The target is a Reelin domain-containing protein from Delphacidae, the planthopper family. The stretch modelled here is: MAVKFVLFGSLLCLSIVQRVHSFATGAPTGACQDLVPQHGVDGQKSASPYVIQPALTKIKPGGKTEIVIFAPKRQSFKGFIVQARVGEIPYGTFEPSSQYSLLDCSNGKRNTATHKNADEKQNVTLVWTAPAKLRESVKFTATVAKNGGEFWIAQKSVPVQIQ

The starting binder is a nanobody, its residues numbered straight along the chain: QVQLQESGGGLVQAGGSLRLSCAASGSTSGILFMGWYRQAPGKEREFVAAIHRDGIPQYADSVKGRFTISRDNAKNTVYLQMNSLKPEDTAVYYCAVYKLGGTLKEYWGQGTQVTVSS

Structure prediction before any mutation:
């Protein structure tokens, strides 16, 4: 009985640490579909201060582009989740980096990038590779979080034509 | 390294128009996009509009259909045509330029006041 209570207390502490680690080390896979990092908290209705933009707006199938997510001067964000989407479906692959972590969403592989830590960030640069056979226009779609209670859902970049 | 010169702010009645401009000079190679943020008293600076070096614009939802951003690449100048202005558009408008060269570097103007009276 005493061992079970100690294990319960330890499990509760581990759960709290796990939630902090999940927030600190990236969005959960539960965010794959709706890009909402913390359910039960409404996204902000105000204009987002954050921007997501590709370096190239036209690339060939299998081609690459850099993407930047950034905040204005004196502002920052702690978290993000980003996909390249046609409609609601993520495509392509993000290159591994020390600046972000990768998720496998919607039966794709490394098609979603998220923050690696909860440090204050002013910008993040990512590299994305288009699928070898896709000939569509994609928009980079990102949720960016100032903190766990303040986030702007599914902000979209200018389109990138894969042609 | 990049210097920004803003102009075009002022006082206007609700429903009126203003045109902002921002000229970039100095080390302008590698500019990925130019745009506008605004800051009202007691609020955070918020995105208004940006234009990609390829000429594709992006707008905050609150200004879509009323504001038009354009760019003269030869002059490295961005323009913001603001129509149908509302009192809630009152803010200091800041030009921003973003260069990508391994990492993203940002440059800001000093701001121009836009005041929309009801």
């Amino acid at each position: 009985m005493a061992v079970k209570f100690v294990l319960f207390g330890s499990l509760l502490c581990l759960s709290i640490v796990q939630r902090v680690h999940s927030f600190a080390t990236g969005a959960p896979t539960g965010a794959c579909q709706d890009l909402v990092p913390q359910h039960g908290v409404d996204g902000q209705k105000s204009a987002s201060p954050y921007v997501i933009q590709p370096a190239l707006t036209k690339i060939k199938p299998g081609g690459k582009t850099e993407i930047v997510i950034f905040a204005p001067k004196r502002q920052s964000f702690k978290g993000f989740i980003v996909q390249a989407r046609v409609g609601e479906i993520p495509y392509g692959t993000f290159e591994p980096s020390s600046q972000y972590s990768l998720l496998d969403c919607s039966n794709g592989k490394r098609n979603t990038a998220t923050h690696k830590n909860a440090d204050e960030k002013q910008n993040v640069t990512l590299v994305w590779t288009a699928p070898a056979k896709l000939r569509e226009s994609v928009k980079f779609t990102a949720t960016v979080a100032k903190n766990g209670g303040e986030f702007w859902i599914a902000q979209k970049s200018v389109p990138v034509q894969i042609q | 390294q990049v210097q920004l010169q803003e102009s075009g702010g002022g006082l206007v009645q609700a429903g009126g128009s203003l045109r902002l401009s921002c000229a970039a000079s100095g080390s302008t190679s590698g500019i990925l996009f130019m745009g506008w943020y605004r800051q009202a008293p007691g609020k955070e600076r918020e995105f208004v509009a940006a234009i990609h070096r390829d000429g594709i614009p992006q707008y905050a939802d609150s200004v879509k259909g009323r504001f038009t951003i354009s760019r003269d690449n030869a002059k490295n100048t961005v323009y913001l045509q603001m129509n149908s202005l509302k009192p809630e558009d009152t803010a200091v408008y800041y030009c921003a330029v973003y260069k990508l060269g391994g990492t993203l570097k940002e440059y800001w103007g000093q701001g121009t006041q836009v005041t929309v009276s009801s």

Structures and outcomes alike are computed: every verdict below comes from a structure prediction model's view of the interface, and no experiment has checked any of them.

True or false: changing two neighbors in the binder's CDR1 loop, Leu32→Met and Phe33→His, would boost its predicted affinity for the target? False; predicted affinity goes down, and by a lot. In the parent, Leu32 rests against the target's Ala55 and Phe33 against its Gln53, a strand residue. The model can't place the double variant reliably, so there are no new contacts to compare, and nothing shows which change does the harm. The parent stays as it was.

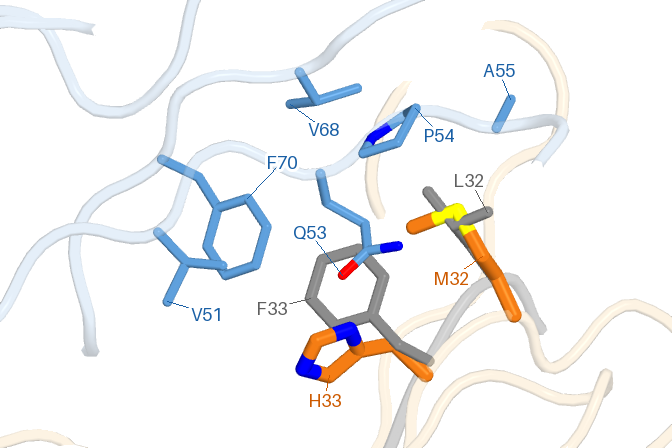
Close-up of Leu32→Met and Phe33→His near target residues Gln53, Ala55 and Phe70, with the old side chains in gray, the new ones in orange and the target in blue. Dashes in these pictures mark polar contacts in a single prediction; some don't hold up in repeat predictions, and the text doesn't count them.

Phe33→Leu in CDR1 together with Arg53→Lys in CDR2: keep or toss, binding-wise? Keep; predicted binding improves. Leu33 still sits against Gln53 of the target. Arg53 had hydrogen-bonded to the backbone of the target's Ala55, while Lys53 only grazes Ala55 and Leu56. Nearby, the binder's Leu32 now reaches Gln53 as well as Ala55, perhaps because leucine takes up less room than phenylalanine next door. The two changes came as a pair, so neither earns the credit alone. Both carry forward into the new parent.

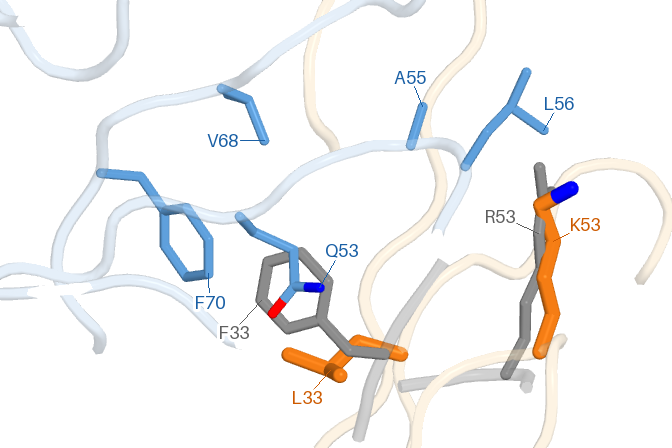
Close-up of Phe33→Leu and Arg53→Lys near target residues Gln53, Ala55 and Leu56.

Is Leu100→Tyr, in the CDR3 loop, an upgrade? No, a large downgrade by prediction. Locally it looks attractive: Leu100 lies against the target's Glu66, and Tyr100 keeps that contact, hydrogen-bonds to Glu66 and adds Ala55 and Val68. Elsewhere, though, Leu32 lets go of Gln53, and Asp54 and Gln58 each lose a hydrogen bond, to the backbone of Thr57 and to Gln53. The bulkier ring may be unsettling its surroundings, but the contacts at position 100 don't explain the result. The parent keeps Leu100.

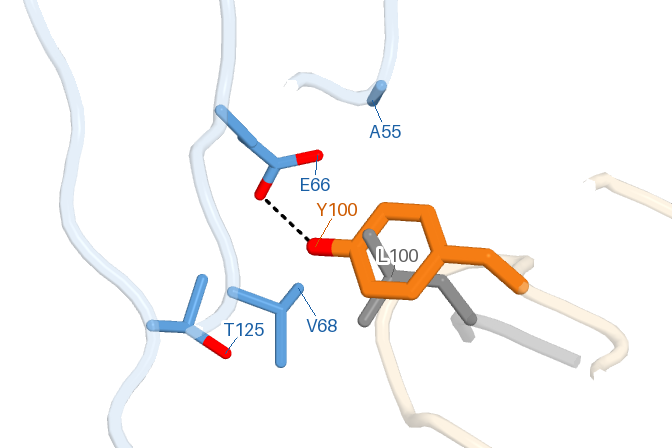
Close-up of Leu100→Tyr near target residues Ala55, Glu66 and Val68.

Judge the Leu104→Asp variant, also in CDR3: does predicted binding to the target drop? Yes, it drops steeply. Leu104 nestles against Val68, Phe70 and Asn123 of the target; Asp104 holds on to nothing there. The whole pose shifts, and the binder's Glu44 picks up a salt bridge with the target's Lys146, which isn't enough to compensate. In this parent, a charged side chain probably makes a poor stand-in for an oily one beside Val68 and Phe70. Leu104 stays.

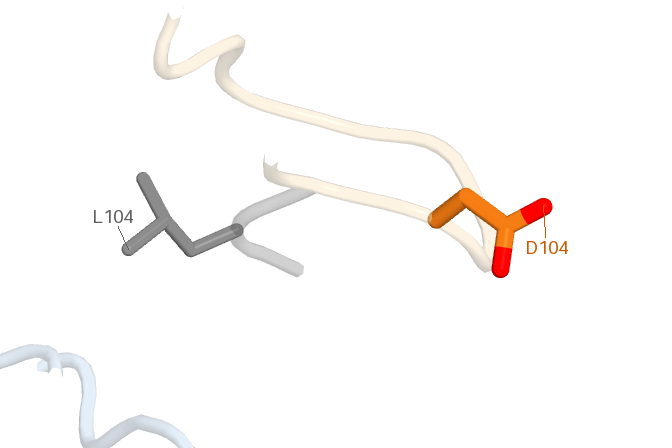
Close-up of Leu104→Asp, with the old binder laid onto the new pose and no target residue near enough to be drawn.

True or false: giving position 104 the opposite charge, with Leu104→Lys, would boost the predicted affinity? False; it goes down, again by a lot. Lys104 also loses Val68, Phe70 and Asn123, and Leu100 comes away from Glu66. Lys53 gains a hydrogen bond to the backbone of Ala55, without rescuing the design. Since either charge fails as a single change here, the likelier problem is the lost oily contact, not the sign of the charge. The parent is unchanged.

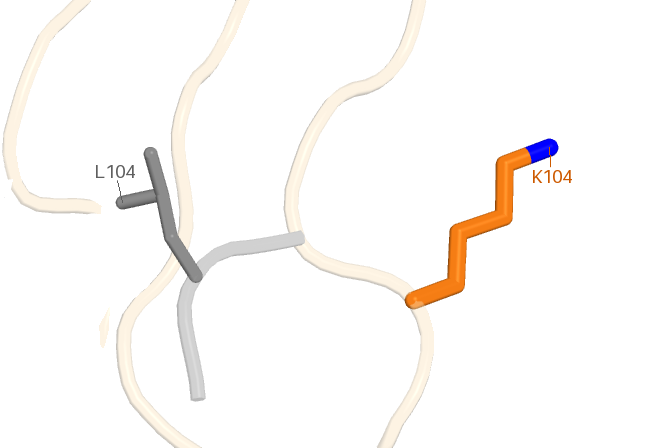
Close-up of Leu104→Lys, with the old binder laid onto the new pose and no target residue near enough to be drawn.

Leu32→Asn in CDR1 with Pro57→Ser in CDR2: keep or toss? Toss; predicted binding worsens greatly. Asn32 trades Leu32's packing against Gln53 and Ala55 for a hydrogen bond to Ala55's backbone. Pro57 had only brushed the target's Val158, and Ser57 doesn't reach it. The pose shifts too, costing His52, Asp54 and Gln58 a hydrogen bond apiece. Swapping an oily side chain for a polar one at 32 may be part of the trouble, but the pair can't be untangled. Neither change is kept.

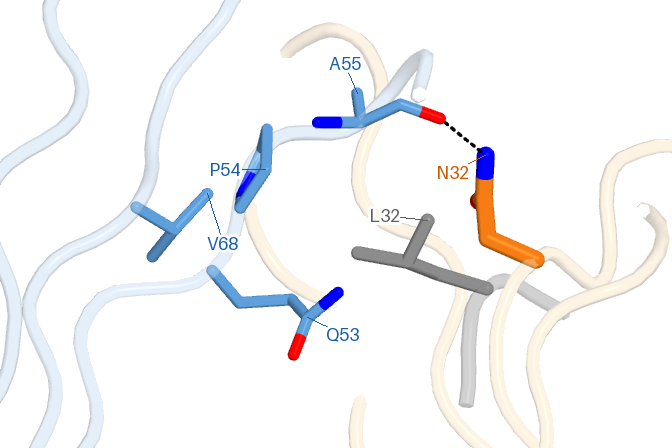
Close-up of Leu32→Asn near target residues Gln53, Pro54 and Ala55.

Is Leu33→Arg an upgrade? Yes, a predicted upgrade, and this time from a single change. Leu33 lay against Gln53; Arg33 hydrogen-bonds to Gln53 and stretches along Val51, another strand residue of the target. The cost is Gln58's own hydrogen bond to Gln53. A long, polar side chain plausibly suits a polar glutamine better than leucine does. Arg33 joins Lys53 in the new parent.

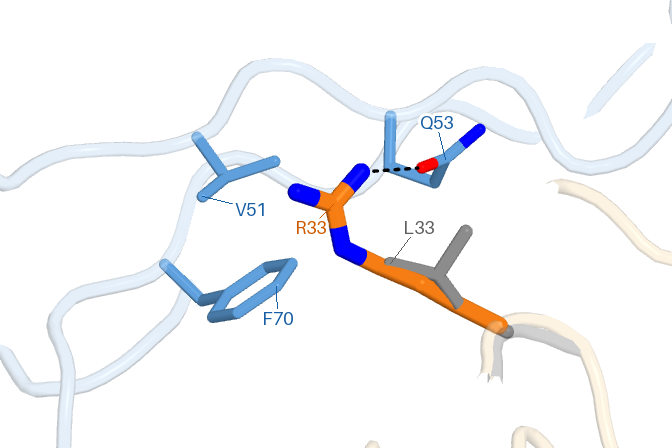
Close-up of Leu33→Arg near target residues Val51 and Gln53.

Judge the variant with Ile56→Asn in CDR2 and Leu104→Val in CDR3: does predicted binding drop? Yes, severely. Val104 still covers Val68 and Phe70 and even meets Asn123. Ile56, by contrast, sits firmly on the target's Thr57 and Val158, while Asn56 merely skims them. That makes the loss of an oily side chain at 56 a reasonable suspect, though not a proven one, as the changes were made together. The parent keeps Ile56 and Leu104.

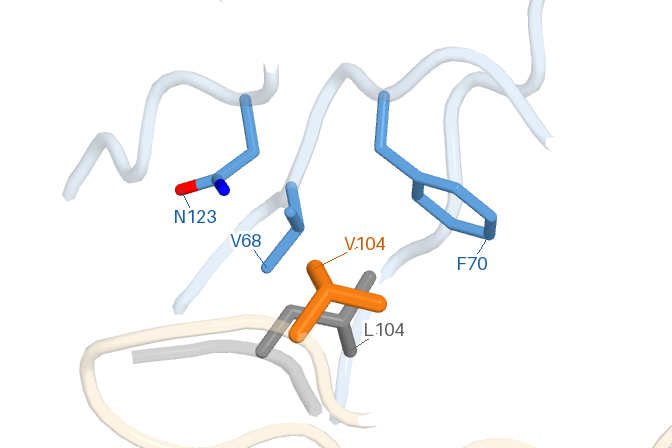
Close-up of Leu104→Val near target residues Val68, Phe70 and Asn123.

True or false: four changes at once, Arg33→Phe, Lys53→Arg, Leu104→Phe and Lys105→Thr, would boost the predicted affinity? False; it goes down, plainly though not drastically. Phe33 swaps the hydrogen bond to Gln53 for packing on Gln53 and Phe70. Arg53 bonds to Ala55's backbone, Phe104 covers Val68, Phe70 and Asn123, and position 105 touches nothing steadily before or after. Meanwhile Leu32 loses Gln53, Gln58 loses Val158 and Glu106 loses a hydrogen bond to Lys73's backbone. The contacts single out no culprit. All four are dropped.

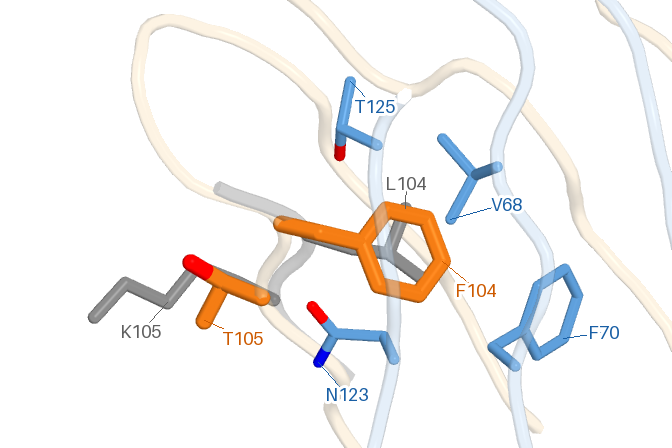
Close-up of Leu104→Phe and Lys105→Thr near target residues Val68, Phe70 and Asn123.

Leu32→Tyr, on its own: keep or toss? Toss; predicted binding worsens greatly. Leu32 touches both Gln53 and Ala55, and Tyr32 holds only Gln53. Around it, Asp54 loses its hydrogen bond to Thr57's backbone and Leu100 slides from Glu66 to Ala55. A large ring is probably a poor match for the small Ala55. Leu32 remains.

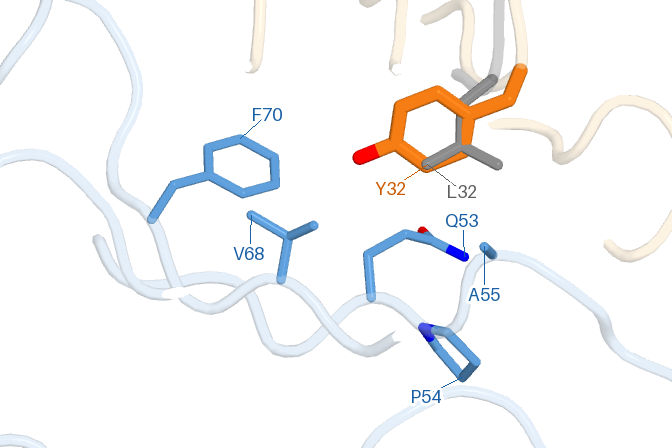
Close-up of Leu32→Tyr near target residues Gln53 and Ala55.

Is Asp54→Phe in CDR2, paired with Tyr98→Arg in CDR3, an upgrade? No, a severe downgrade by prediction. Asp54 hydrogen-bonds to the target's Thr57, through both its side chain and its backbone, and Tyr98 lies against Phe70. The variant has no trustworthy pose, so its contacts can't be read. Phenylalanine's side chain can't form such hydrogen bonds, which may matter, but the share due to each change is unknown. The parent keeps both residues.

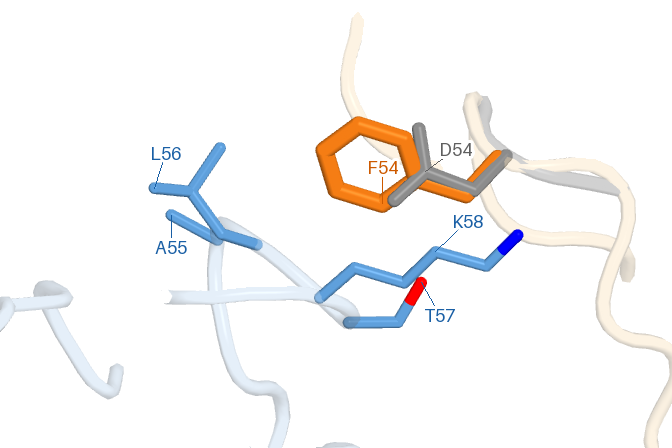
Close-up of Asp54→Phe near target residues Ala55, Leu56 and Thr57, with the variant laid onto the earlier design's pose.

Judge the variant carrying Leu32→Phe and Lys53→Met: does predicted binding drop? Yes, heavily. Phe32, like tyrosine before it, keeps Gln53 and loses Ala55. Met53 gives up even the light touch Lys53 had on Ala55 and Leu56, and His52 loses its hydrogen bond to Pro54's backbone. The ring's size at 32 is again a plausible cause, with the change at 53 muddying the picture. Neither goes forward.

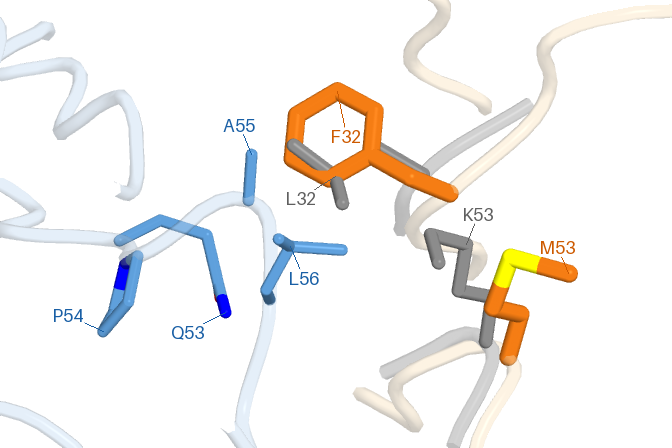
Close-up of Leu32→Phe and Lys53→Met near target residues Gln53, Ala55 and Leu56.

True or false: Leu32→Ser, Ile56→Phe, Gly102→Ala and Leu104→Phe together would boost the predicted affinity? False; it goes down by a wide margin. Ser32 reaches nothing steadily. Phe56 leaves Thr57 and Val158 for Pro159, Ala102 makes only a faint contact with Glu66, and Phe104 stays on Val68 and Phe70 while adding Asn123. His52 and Asp54 each lose a hydrogen bond to the target's backbone. Serine is probably too short to replace leucine at 32, but four changes can't be separated. The parent stands.

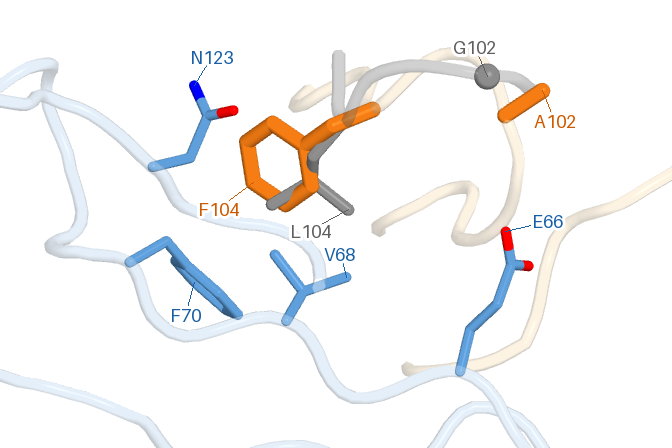
Close-up of Leu104→Phe and Gly102→Ala near target residues Glu66, Val68, Phe70 and Asn123.

Leu100→Tyr with Leu104→Gln, both in CDR3: keep or toss? Toss; predicted binding worsens greatly. Tyr100 hydrogen-bonds to Glu66 and packs against it but gives up Val68. Gln104 loses its hold on Val68 and Phe70, and Tyr98 moves onto Val68. Two leucines become more polar side chains, which likely costs oily contact, though the split between them is unclear. Both leucines stay.

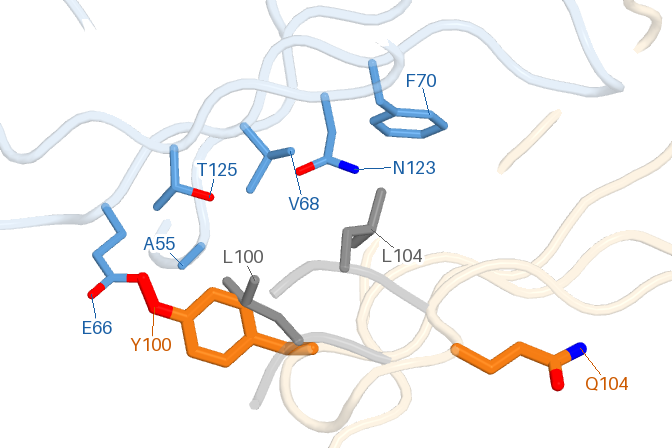
Close-up of Leu100→Tyr and Leu104→Gln near target residues Glu66, Val68 and Phe70.

Is Leu100→Asn an upgrade? No, a large downgrade by prediction. Leu100 rests on Glu66 and Val68 in the parent, and the model finds no dependable pose once it is asparagine. Being shorter and polar, asparagine probably can't replace leucine's grip on Val68. Leu100 is retained.

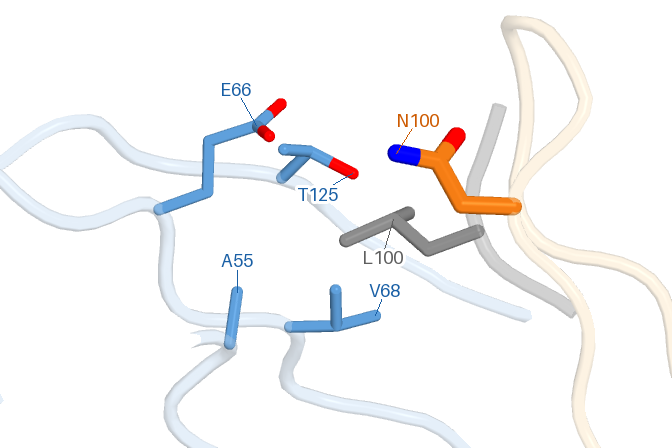
Close-up of Leu100→Asn near target residues Glu66 and Val68, with the variant laid onto the earlier design's pose.

Judge the Tyr98→Phe variant: does predicted binding drop? No, it holds about steady. Phe98 still stacks up against Phe70 and adds Pro72, while Leu100 loses Glu66. The two side chains differ by one hydroxyl, which had no evident partner on the target, so little is probably lost with it. With no gain to show, the parent keeps Tyr98.

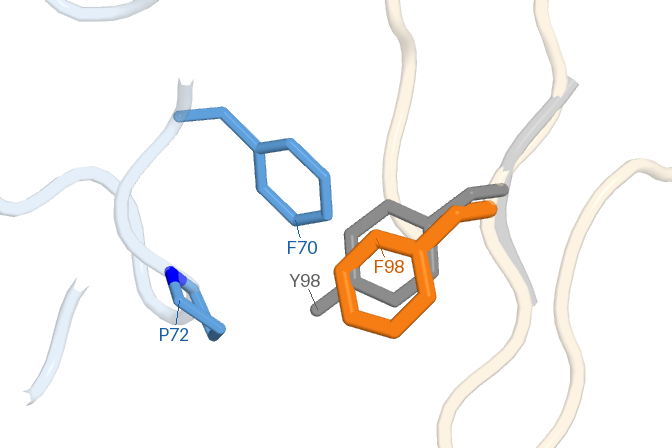
Close-up of Tyr98→Phe near target residues Phe70 and Pro72.

True or false: Arg33→Ala, Tyr98→Phe, Gly101→Asn and Leu104→Asp together would boost the predicted affinity? True, predicted affinity goes up. Ala33 loses Arg33's hydrogen bond to Gln53 and its contact with Val51, but still packs on Gln53. Phe98 stays on Phe70, while Asn101 and Asp104 touch nothing steadily. The pose shifts: Leu32 now reaches Phe70, and Tyr37 packs on Pro49 and hydrogen-bonds to its backbone. That new seating may be what pays, but no single change can claim it, least of all Asp104, which failed alone in an earlier parent. All four carry forward, alongside Lys53.

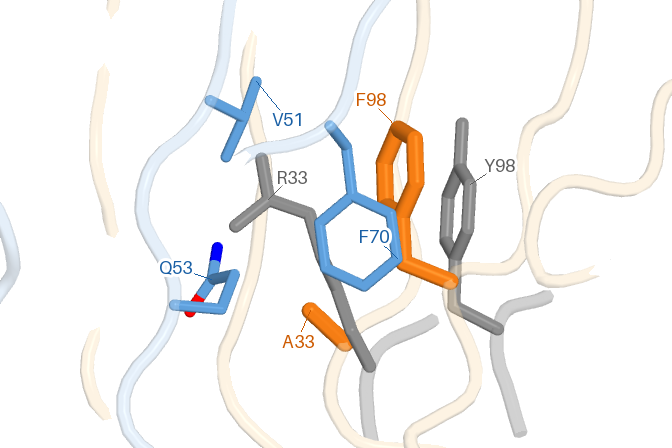
Close-up of Arg33→Ala and Tyr98→Phe near target residues Val51, Gln53 and Phe70.

This last variant is the best of all by prediction, far ahead of the starting nanobody: QVQLQESGGGLVQAGGSLRLSCAASGSTSGILAMGWYRQAPGKEREFVAAIHKDGIPQYADSVKGRFTISRDNAKNTVYLQMNSLKPEDTAVYYCAVFKLNGTDKEYWGQGTQVTVSS

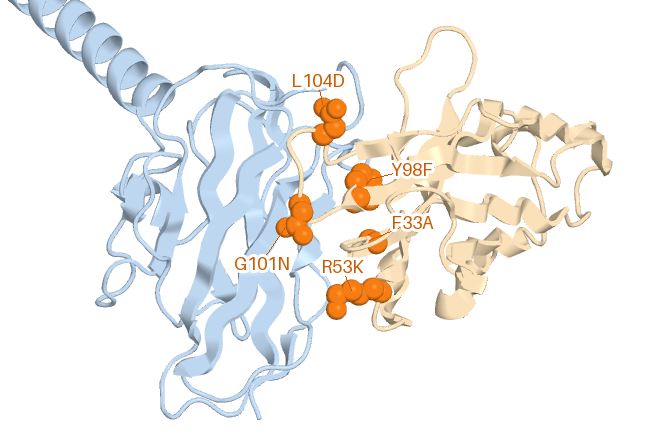
The whole final complex, with the target in pale blue, the binder in pale orange and the side chains that differ from the start shown as orange spheres.

What does this target want from a binder? The predictions favor a compact, oily side chain at 32, set against Gln53 and Ala55: none of five replacements helps, though only tyrosine was tried alone. They favor leucine at 100 too, where tyrosine and asparagine each fail alone. In CDR2, Asp54 and Ile56 hold Thr57, by hydrogen bonding and by packing, and replacing either coincides with a steep loss, always in company with other changes. Position 98 wants an aromatic ring against Phe70, and tyrosine and phenylalanine serve about equally.

Position 33 is more forgiving: leucine, arginine and alanine all appear in improved designs, though only arginine's gain is isolated. Position 104 calls for caution. Aspartate or lysine alone is costly, yet the best design carries aspartate in a shifted pose, so its worth seems to depend on its companions. What to avoid, then, is bulk or polarity at 32 and 100, and judging a change by its local contacts alone.